# Side-chain changes in a minibinder against a SET domain-containing protein

Target, a SET domain-containing protein: MIAAVTIGKSPKRGRGVFAVKNIKKGTVIEISPVIVLTPEERKAIEKTLLFHYIFEWGDDKKKAAVALGYVSMYNHSYDANCEYEMEFGKKRMTVRAVKDIKEGEELYINYNATPDDTTPVWFDTK

Starting binder: DKTMKEIIKEVEKEIKEYLKLAKKKGNKEVIKLLKKLQKEFKKFAKQHNKYTDEPDSDVPDGPLAWVLVIRTRKFAKLLEKKIN

Co-folded model of the target and the binder:
Amino acid sequence: MIAAVTIGKSPKRGRGVFAVKNIKKGTVIEISPVIVLTPEERKAIEKTLLFHYIFEWGDDKKKAAVALGYVSMYNHSYDANCEYEMEFGKKRMTVRAVKDIKEGEELYINYNATPDDTTPVWFDTK
Amino acid sequence: DKTMKEIIKEVEKEIKEYLKLAKKKGNKEVIKLLKKLQKEFKKFAKQHNKYTDEPDSDVPDGPLAWVLVIRTRKFAKLLEKKIN
């Protein structure tokens, strides 16, 4: 399910996700399936563009998920108007408005969602 | 909000400054980790710029790319605190 949004050109940031109507705080914008990759499959794509667009998946974050909706198309902001939620068992992601959003506004997600994990992937040995 | 390219440049500068400080203090463990971090982050930045600088490129900065940049910045800062 994806509602109330479209893909458009973001100044300085390539494509992004934009509101096509006013969206109230709390509205579910998107519920999208993911394809889950094993840790080995995640490592195999590290040198590709695809690696930039996955999400860490599972309680230990060693797997990866490729989202099939628009979830990977949102640009980043620390003052984001949207957030995502992962449902590991259901293999899906939900995007929800955390502020009122006006028609034509770009939708942003704060990808600093795990502030206590400070170790880069290159040092996270296993 | 800054773009990922702007933040990447800031992080590269921060790592370079912290490495300089670690060398002044002679902290061999921190020097080793900062050098590895600098090397890997440079590879990431080069890969990111390759994709975003293509004439037809219209991709956003991706979720895991943001996570990598943010974690690198935080890790570099933690290493800087260990210099003394």

All structures and binding effects described here are computed, and none was measured experimentally.

## 1. Asp1

The starting binder serves as the template. The first mutant has histidine in place of Asp1, which hydrogen-bonds to target Ser77. Predicted binding is about the same, so the template stays. His1 finds no steady partner, suggesting that this terminal bond contributes little.

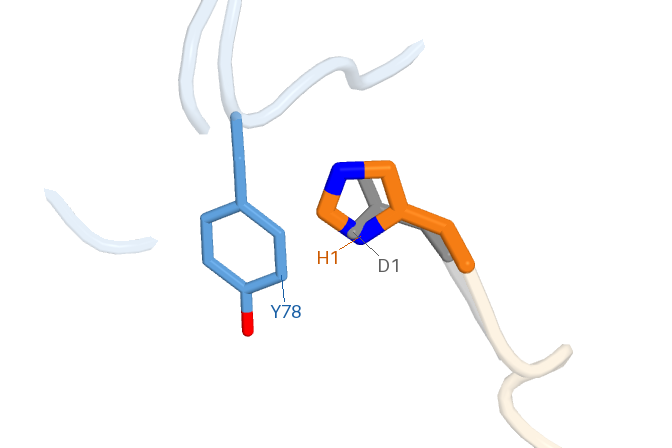
Histidine (orange) in place of Asp1 (gray) near target Tyr78 (blue), with the old binder laid onto the new pose. The close-ups each come from a single predicted structure, whose polar contacts are dashed; the description keeps to bonds found in a majority of the models.

## 2. Phe44 and Val59

This mutant has glutamine in place of Phe44, which meets target His52 and Trp122 from helix 2, and glutamate in place of Val59, a loop residue against target Tyr53. Expected affinity is essentially unchanged, and neither is kept. Gln44 retains only Trp122, while Glu59 forms a salt bridge with target Arg15 and a hydrogen bond to Tyr53. Polar gains may offset lost packing.

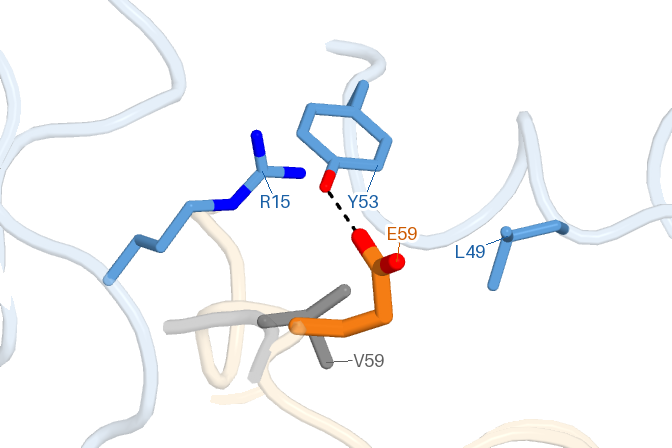
Glutamate in place of Val59, with target Arg15, Leu49 and Tyr53.

## 3. Lys74

Helix 3 takes leucine in place of Lys74, which hydrogen-bonds to the target's Asn112 and Pro115 backbone and touches Thr118. The mutant is predicted to bind about equally well and is set aside. Leu74 simply rests against Pro115, so the lysine's bonds appear dispensable.

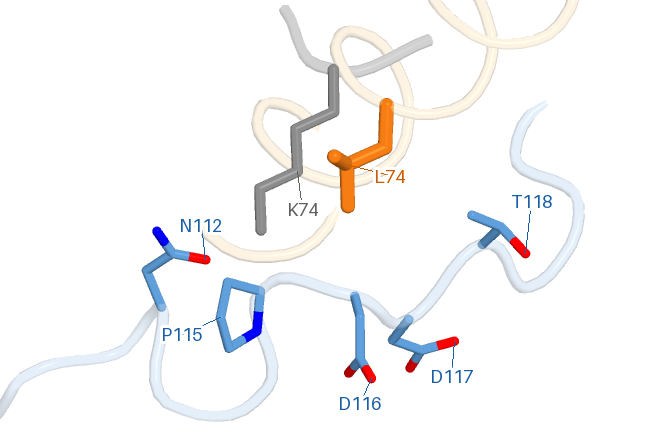
Leucine in place of Lys74, with target Asn112, Pro115 and Thr118.

## 4. Thr72

The change is aspartate in place of Thr72, a helix 3 residue that only grazes target Pro120 and Trp122. It is expected to reduce affinity sharply and is discarded. No reliable complex emerges, perhaps because a carboxylate is costly to shield from water beside these nonpolar rings.

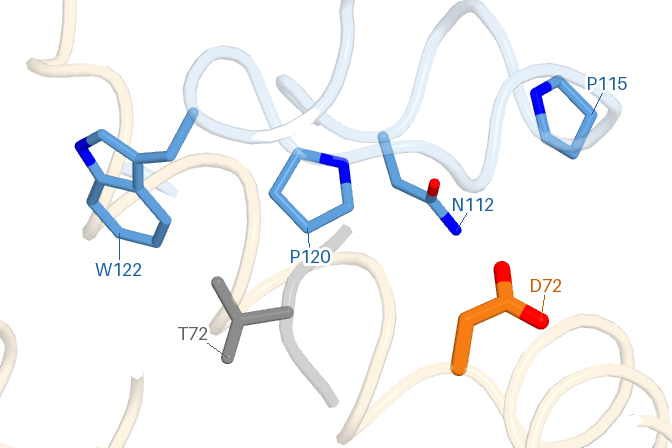
Aspartate in place of Thr72, laid onto the template's pose near target Pro120 and Trp122.

## 5. Arg71

Helix 3 receives valine in place of Arg71, which forms salt bridges with target Glu56 and Asp117. This mutant is predicted to bind far worse, and arginine stays. The binder cannot be placed with confidence, probably because a short, neutral side chain leaves those acidic residues unpaired.

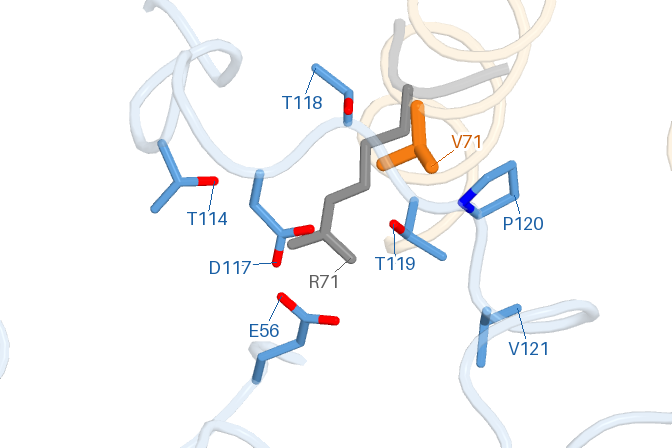
Valine in place of Arg71, laid onto the template's pose near target Glu56 and Asp117.

## 6. Trp66

This mutant carries tyrosine in place of Trp66, which lies in helix 3 against target His76 and Tyr111. It is predicted to bind better and becomes the template. Tyr66 preserves that packing, reaches target Tyr78, and hydrogen-bonds to His76 and Tyr78. A ring tipped with a hydroxyl seems well matched to these polar aromatic neighbours.

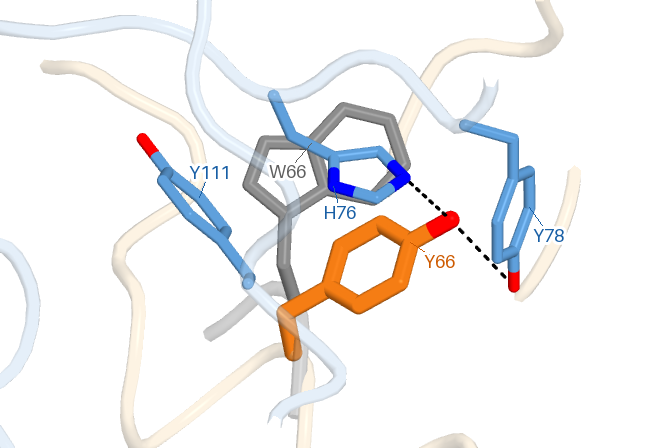
Tyrosine in place of Trp66, with target His76, Tyr78 and Tyr111.

## 7. Glu40

Helix 2 takes histidine in place of Glu40, which leans on target Trp122. Predicted affinity holds level, and the change is not adopted. His40 keeps Trp122 and adds target Asp124, but binder Leu33 loses target Phe123, possibly cancelling any gain.

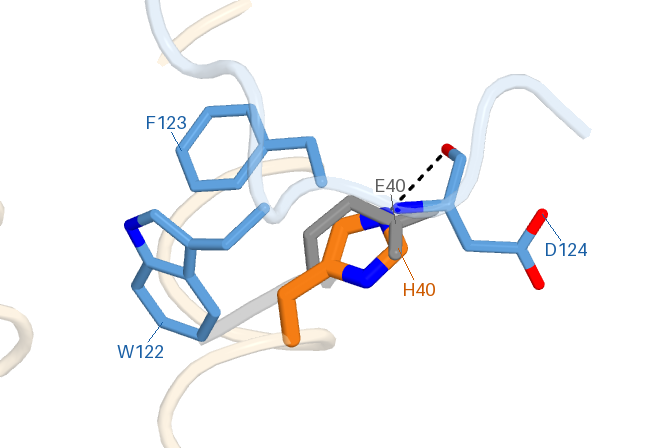
Histidine in place of Glu40, with target Trp122, Phe123 and Asp124.

## 8. Lys36 and Tyr51

Helix 2 receives tyrosine in place of Lys36, which touches target Phe123, and methionine in place of Tyr51, which contacts target Thr48, Leu49 and His52. The pair is expected to reduce affinity and is dropped. Tyr36 gains a hydrogen bond to the backbone of target Trp122, whereas Met51 loses tyrosine's packing and hydrogen bond at Leu49. That loss may dominate, although neither change is tested alone.

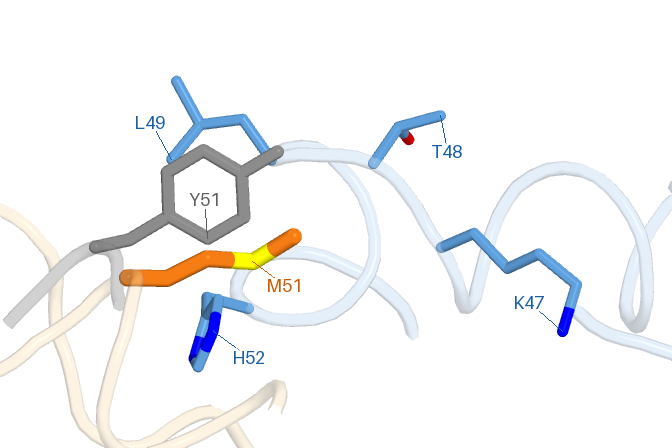
Methionine in place of Tyr51, with target Thr48, Leu49 and His52.

## 9. Phe75

The change is leucine in place of Phe75, which meets target Pro120 and Phe123 from helix 3. Binding is predicted to be similar, so the template stands. Leu75 touches target Val121 and Thr125 instead, apparently an even exchange of packing.

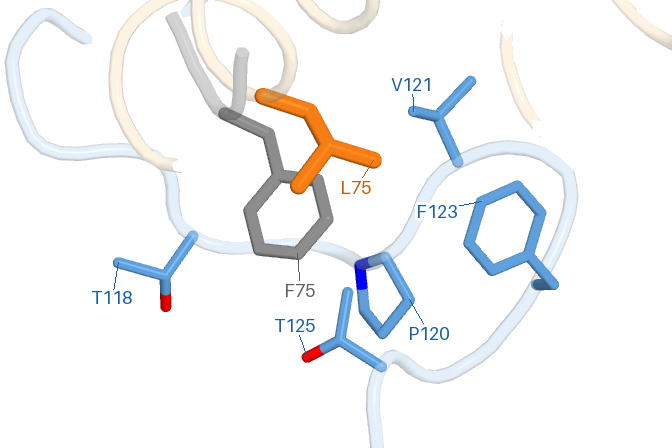
Leucine in place of Phe75, with target Pro120, Val121, Phe123 and Thr125.

## 10. Ala65

Near the start of helix 3, this mutant has proline in place of Ala65, which touches target Phe51. The change is expected to enhance affinity and enters the template. Pro65 contacts target His52 as well as Phe51. Its ring probably fills more space, and it may stiffen the helix's first turn, where proline is generally tolerated.

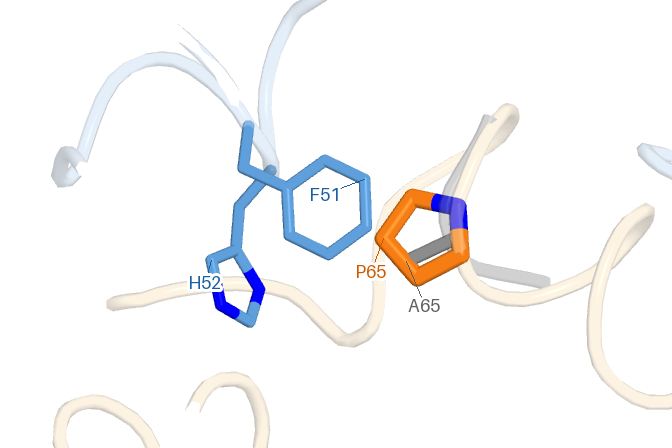
Proline in place of Ala65, with target Phe51 and His52.

## 11. Phe41

Helix 2 takes leucine in place of Phe41, which sits against target Trp122. Predicted binding is much the same, and phenylalanine stays. Leu41 hardly reaches Trp122, though new hydrogen bonds from binder Lys36 and Tyr51 to the target backbone may compensate.

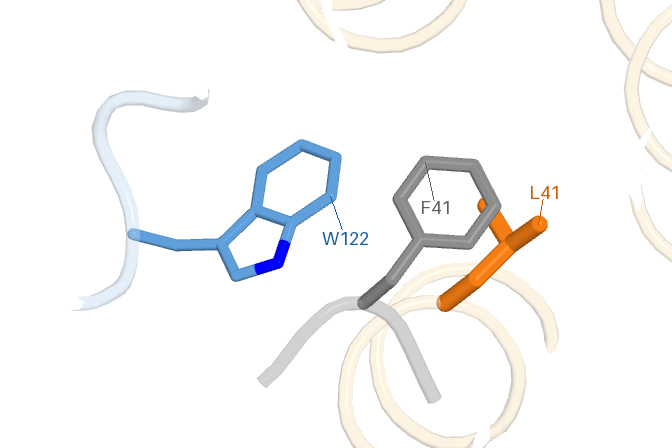
Leucine in place of Phe41, with target Trp122.

## 12. Lys43

This mutant has aspartate in place of Lys43, a helix 2 residue without a lasting target contact. Expected affinity is about the same, leaving the template as it is. Asp43 also lacks a partner, which probably explains why reversing the charge matters little.

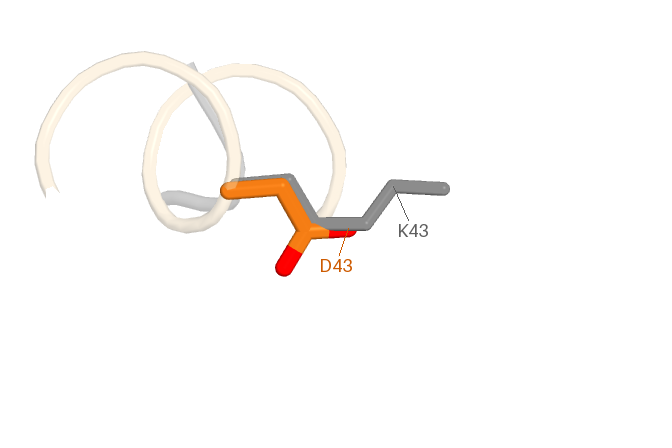
Aspartate in place of Lys43, with no target residue close enough to draw.

## 13. Met4 and Phe75

The changes are alanine in place of Met4, which has no steady target contact in helix 1, and alanine in place of Phe75, which meets target Pro120 and Phe123. The mutant is predicted to bind better, and both are carried forward. Ala4 remains unengaged, Ala75 only brushes target Thr125, and contacts are lost elsewhere. The contacts do not explain the gain, and neither change can be credited alone.

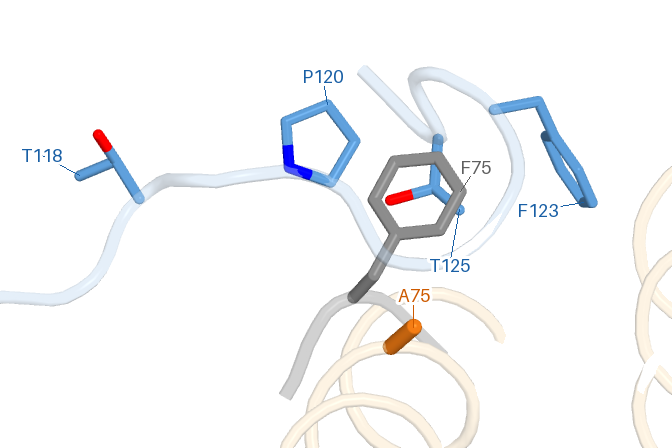
Alanine in place of Phe75, with target Pro120, Phe123 and Thr125.

## 14. Asp61

The loop before helix 3 takes glutamate in place of Asp61, which forms a salt bridge with target Arg13 and hydrogen-bonds through its backbone to target His52. The mutant is predicted to bind worse and is not kept. Glu61 retains both interactions and adds a backbone hydrogen bond to target Asn75, so the contacts leave the decline unexplained.

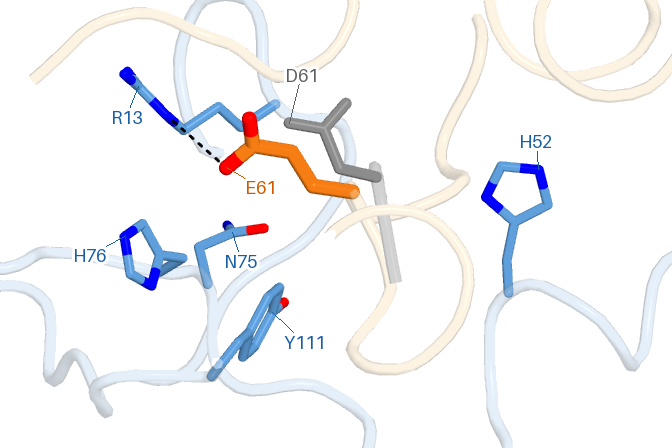
Glutamate in place of Asp61, with target Arg13, His52 and Asn75.

## 15. His48

Helix 2 receives phenylalanine in place of His48, which rests on target His52. This is expected to enhance affinity, and the mutant becomes the template. Phe48 keeps the same partner, while binder Phe41 and Lys74 regain target Trp122 and Pro115, respectively. A larger, less polar ring may be easier to bury against His52.

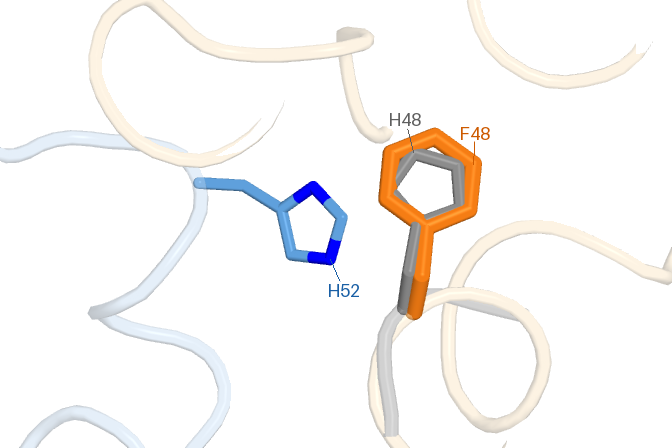
Phenylalanine in place of His48, with target His52.

## 16. Leu64

This mutant has lysine in place of Leu64, a helix 3 residue lying among target Arg42, Glu46, Phe51, Ile54 and Glu56, its backbone hydrogen-bonded to that of Ile54. It is predicted to bind far worse and is discarded. No dependable pose is found. Burying a charge against Phe51 and Ile54 probably costs more than the nearby glutamates can repay.

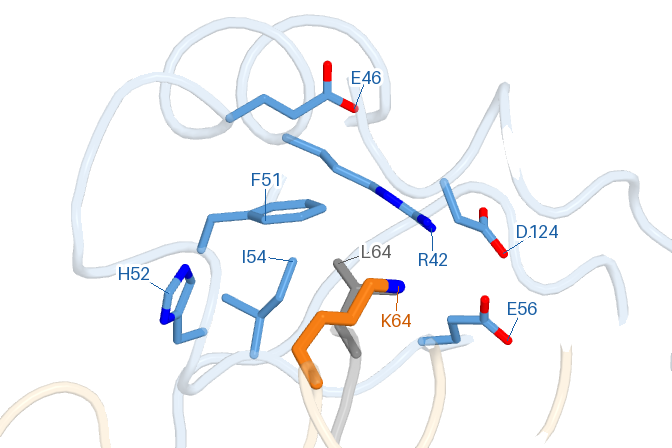
Lysine in place of Leu64, laid onto the template's pose among target Glu46, Phe51, Ile54 and Glu56.

## 17. Asp1

The change is glutamine in place of Asp1, which now hydrogen-bonds with target Arg13, Ser77 and Tyr78. Predicted affinity scarcely moves, and aspartate stays. Gln1 touches Ser77 and bonds to the backbones of target His76 and Tyr78. As with histidine, the identity of this terminal residue seems unimportant.

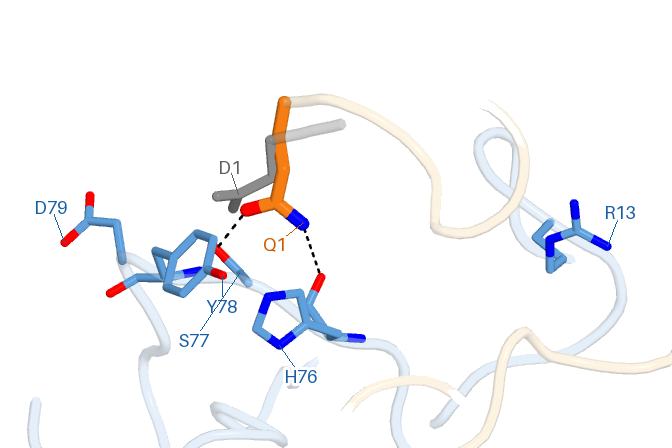
Glutamine in place of Asp1, with target Arg13, His76, Ser77 and Tyr78.

## 18. Leu64

Helix 3 takes tyrosine in place of Leu64, which occupies the site around target Phe51 and Ile54. The change is expected to reduce affinity, so leucine stays. Tyr64 keeps leucine's contacts and adds hydrogen bonds to target Arg42 and Glu46, but the contacts of binder Gln47, Val59 and Pro60 shift. Together with the lysine result, this suggests a preference for a compact, nonpolar side chain.

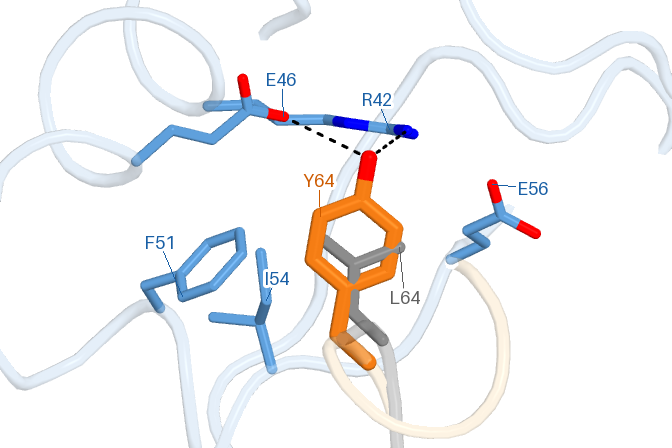
Tyrosine in place of Leu64, with target Arg42, Glu46, Phe51 and Ile54.

## The final design and what the target favors

The best design is mutant 15, which has a confidently modelled interface and is predicted to bind far better than the starting binder. Its new residues are Ala4, Phe48, Pro65, Tyr66 and Ala75.

Final binder: DKTAKEIIKEVEKEIKEYLKLAKKKGNKEVIKLLKKLQKEFKKFAKQFNKYTDEPDSDVPDGPLPYVLVIRTRKAAKLLEKKIN

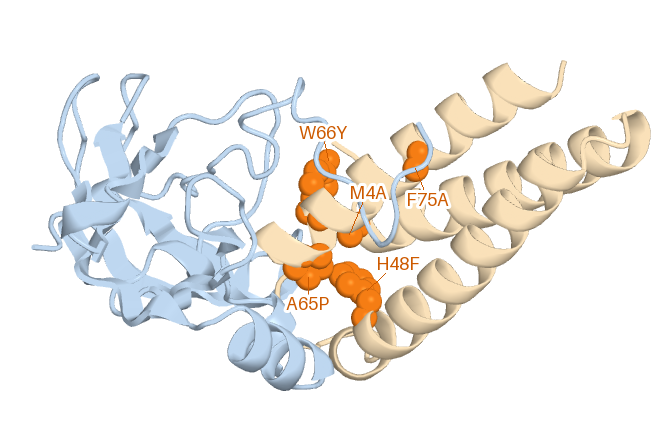
The final complex, with the target pale blue, the binder pale orange and the changed side chains as orange spheres.

The predictions favor an interface anchored by binder helix 3. They call for a compact hydrophobic residue at position 64 against target Phe51 and Ile54, proline at 65 against target Phe51 and His52, and a hydrogen-bonding aromatic ring at 66 beside target His76 and Tyr78. At 71, they favor a long, positive side chain reaching target Glu56 and Asp117.

Elsewhere on the binder, they favor a nonpolar ring at 48 against target His52, aspartate over glutamate at 61 near target Arg13, and possibly tyrosine at 51. Alanines at 4 and 75 are supported only as a pair.

The changes to avoid, by these predictions, are lysine or tyrosine at 64, valine at 71 and aspartate at 72. Extra hydrogen bonds alone are no assurance of better predicted binding.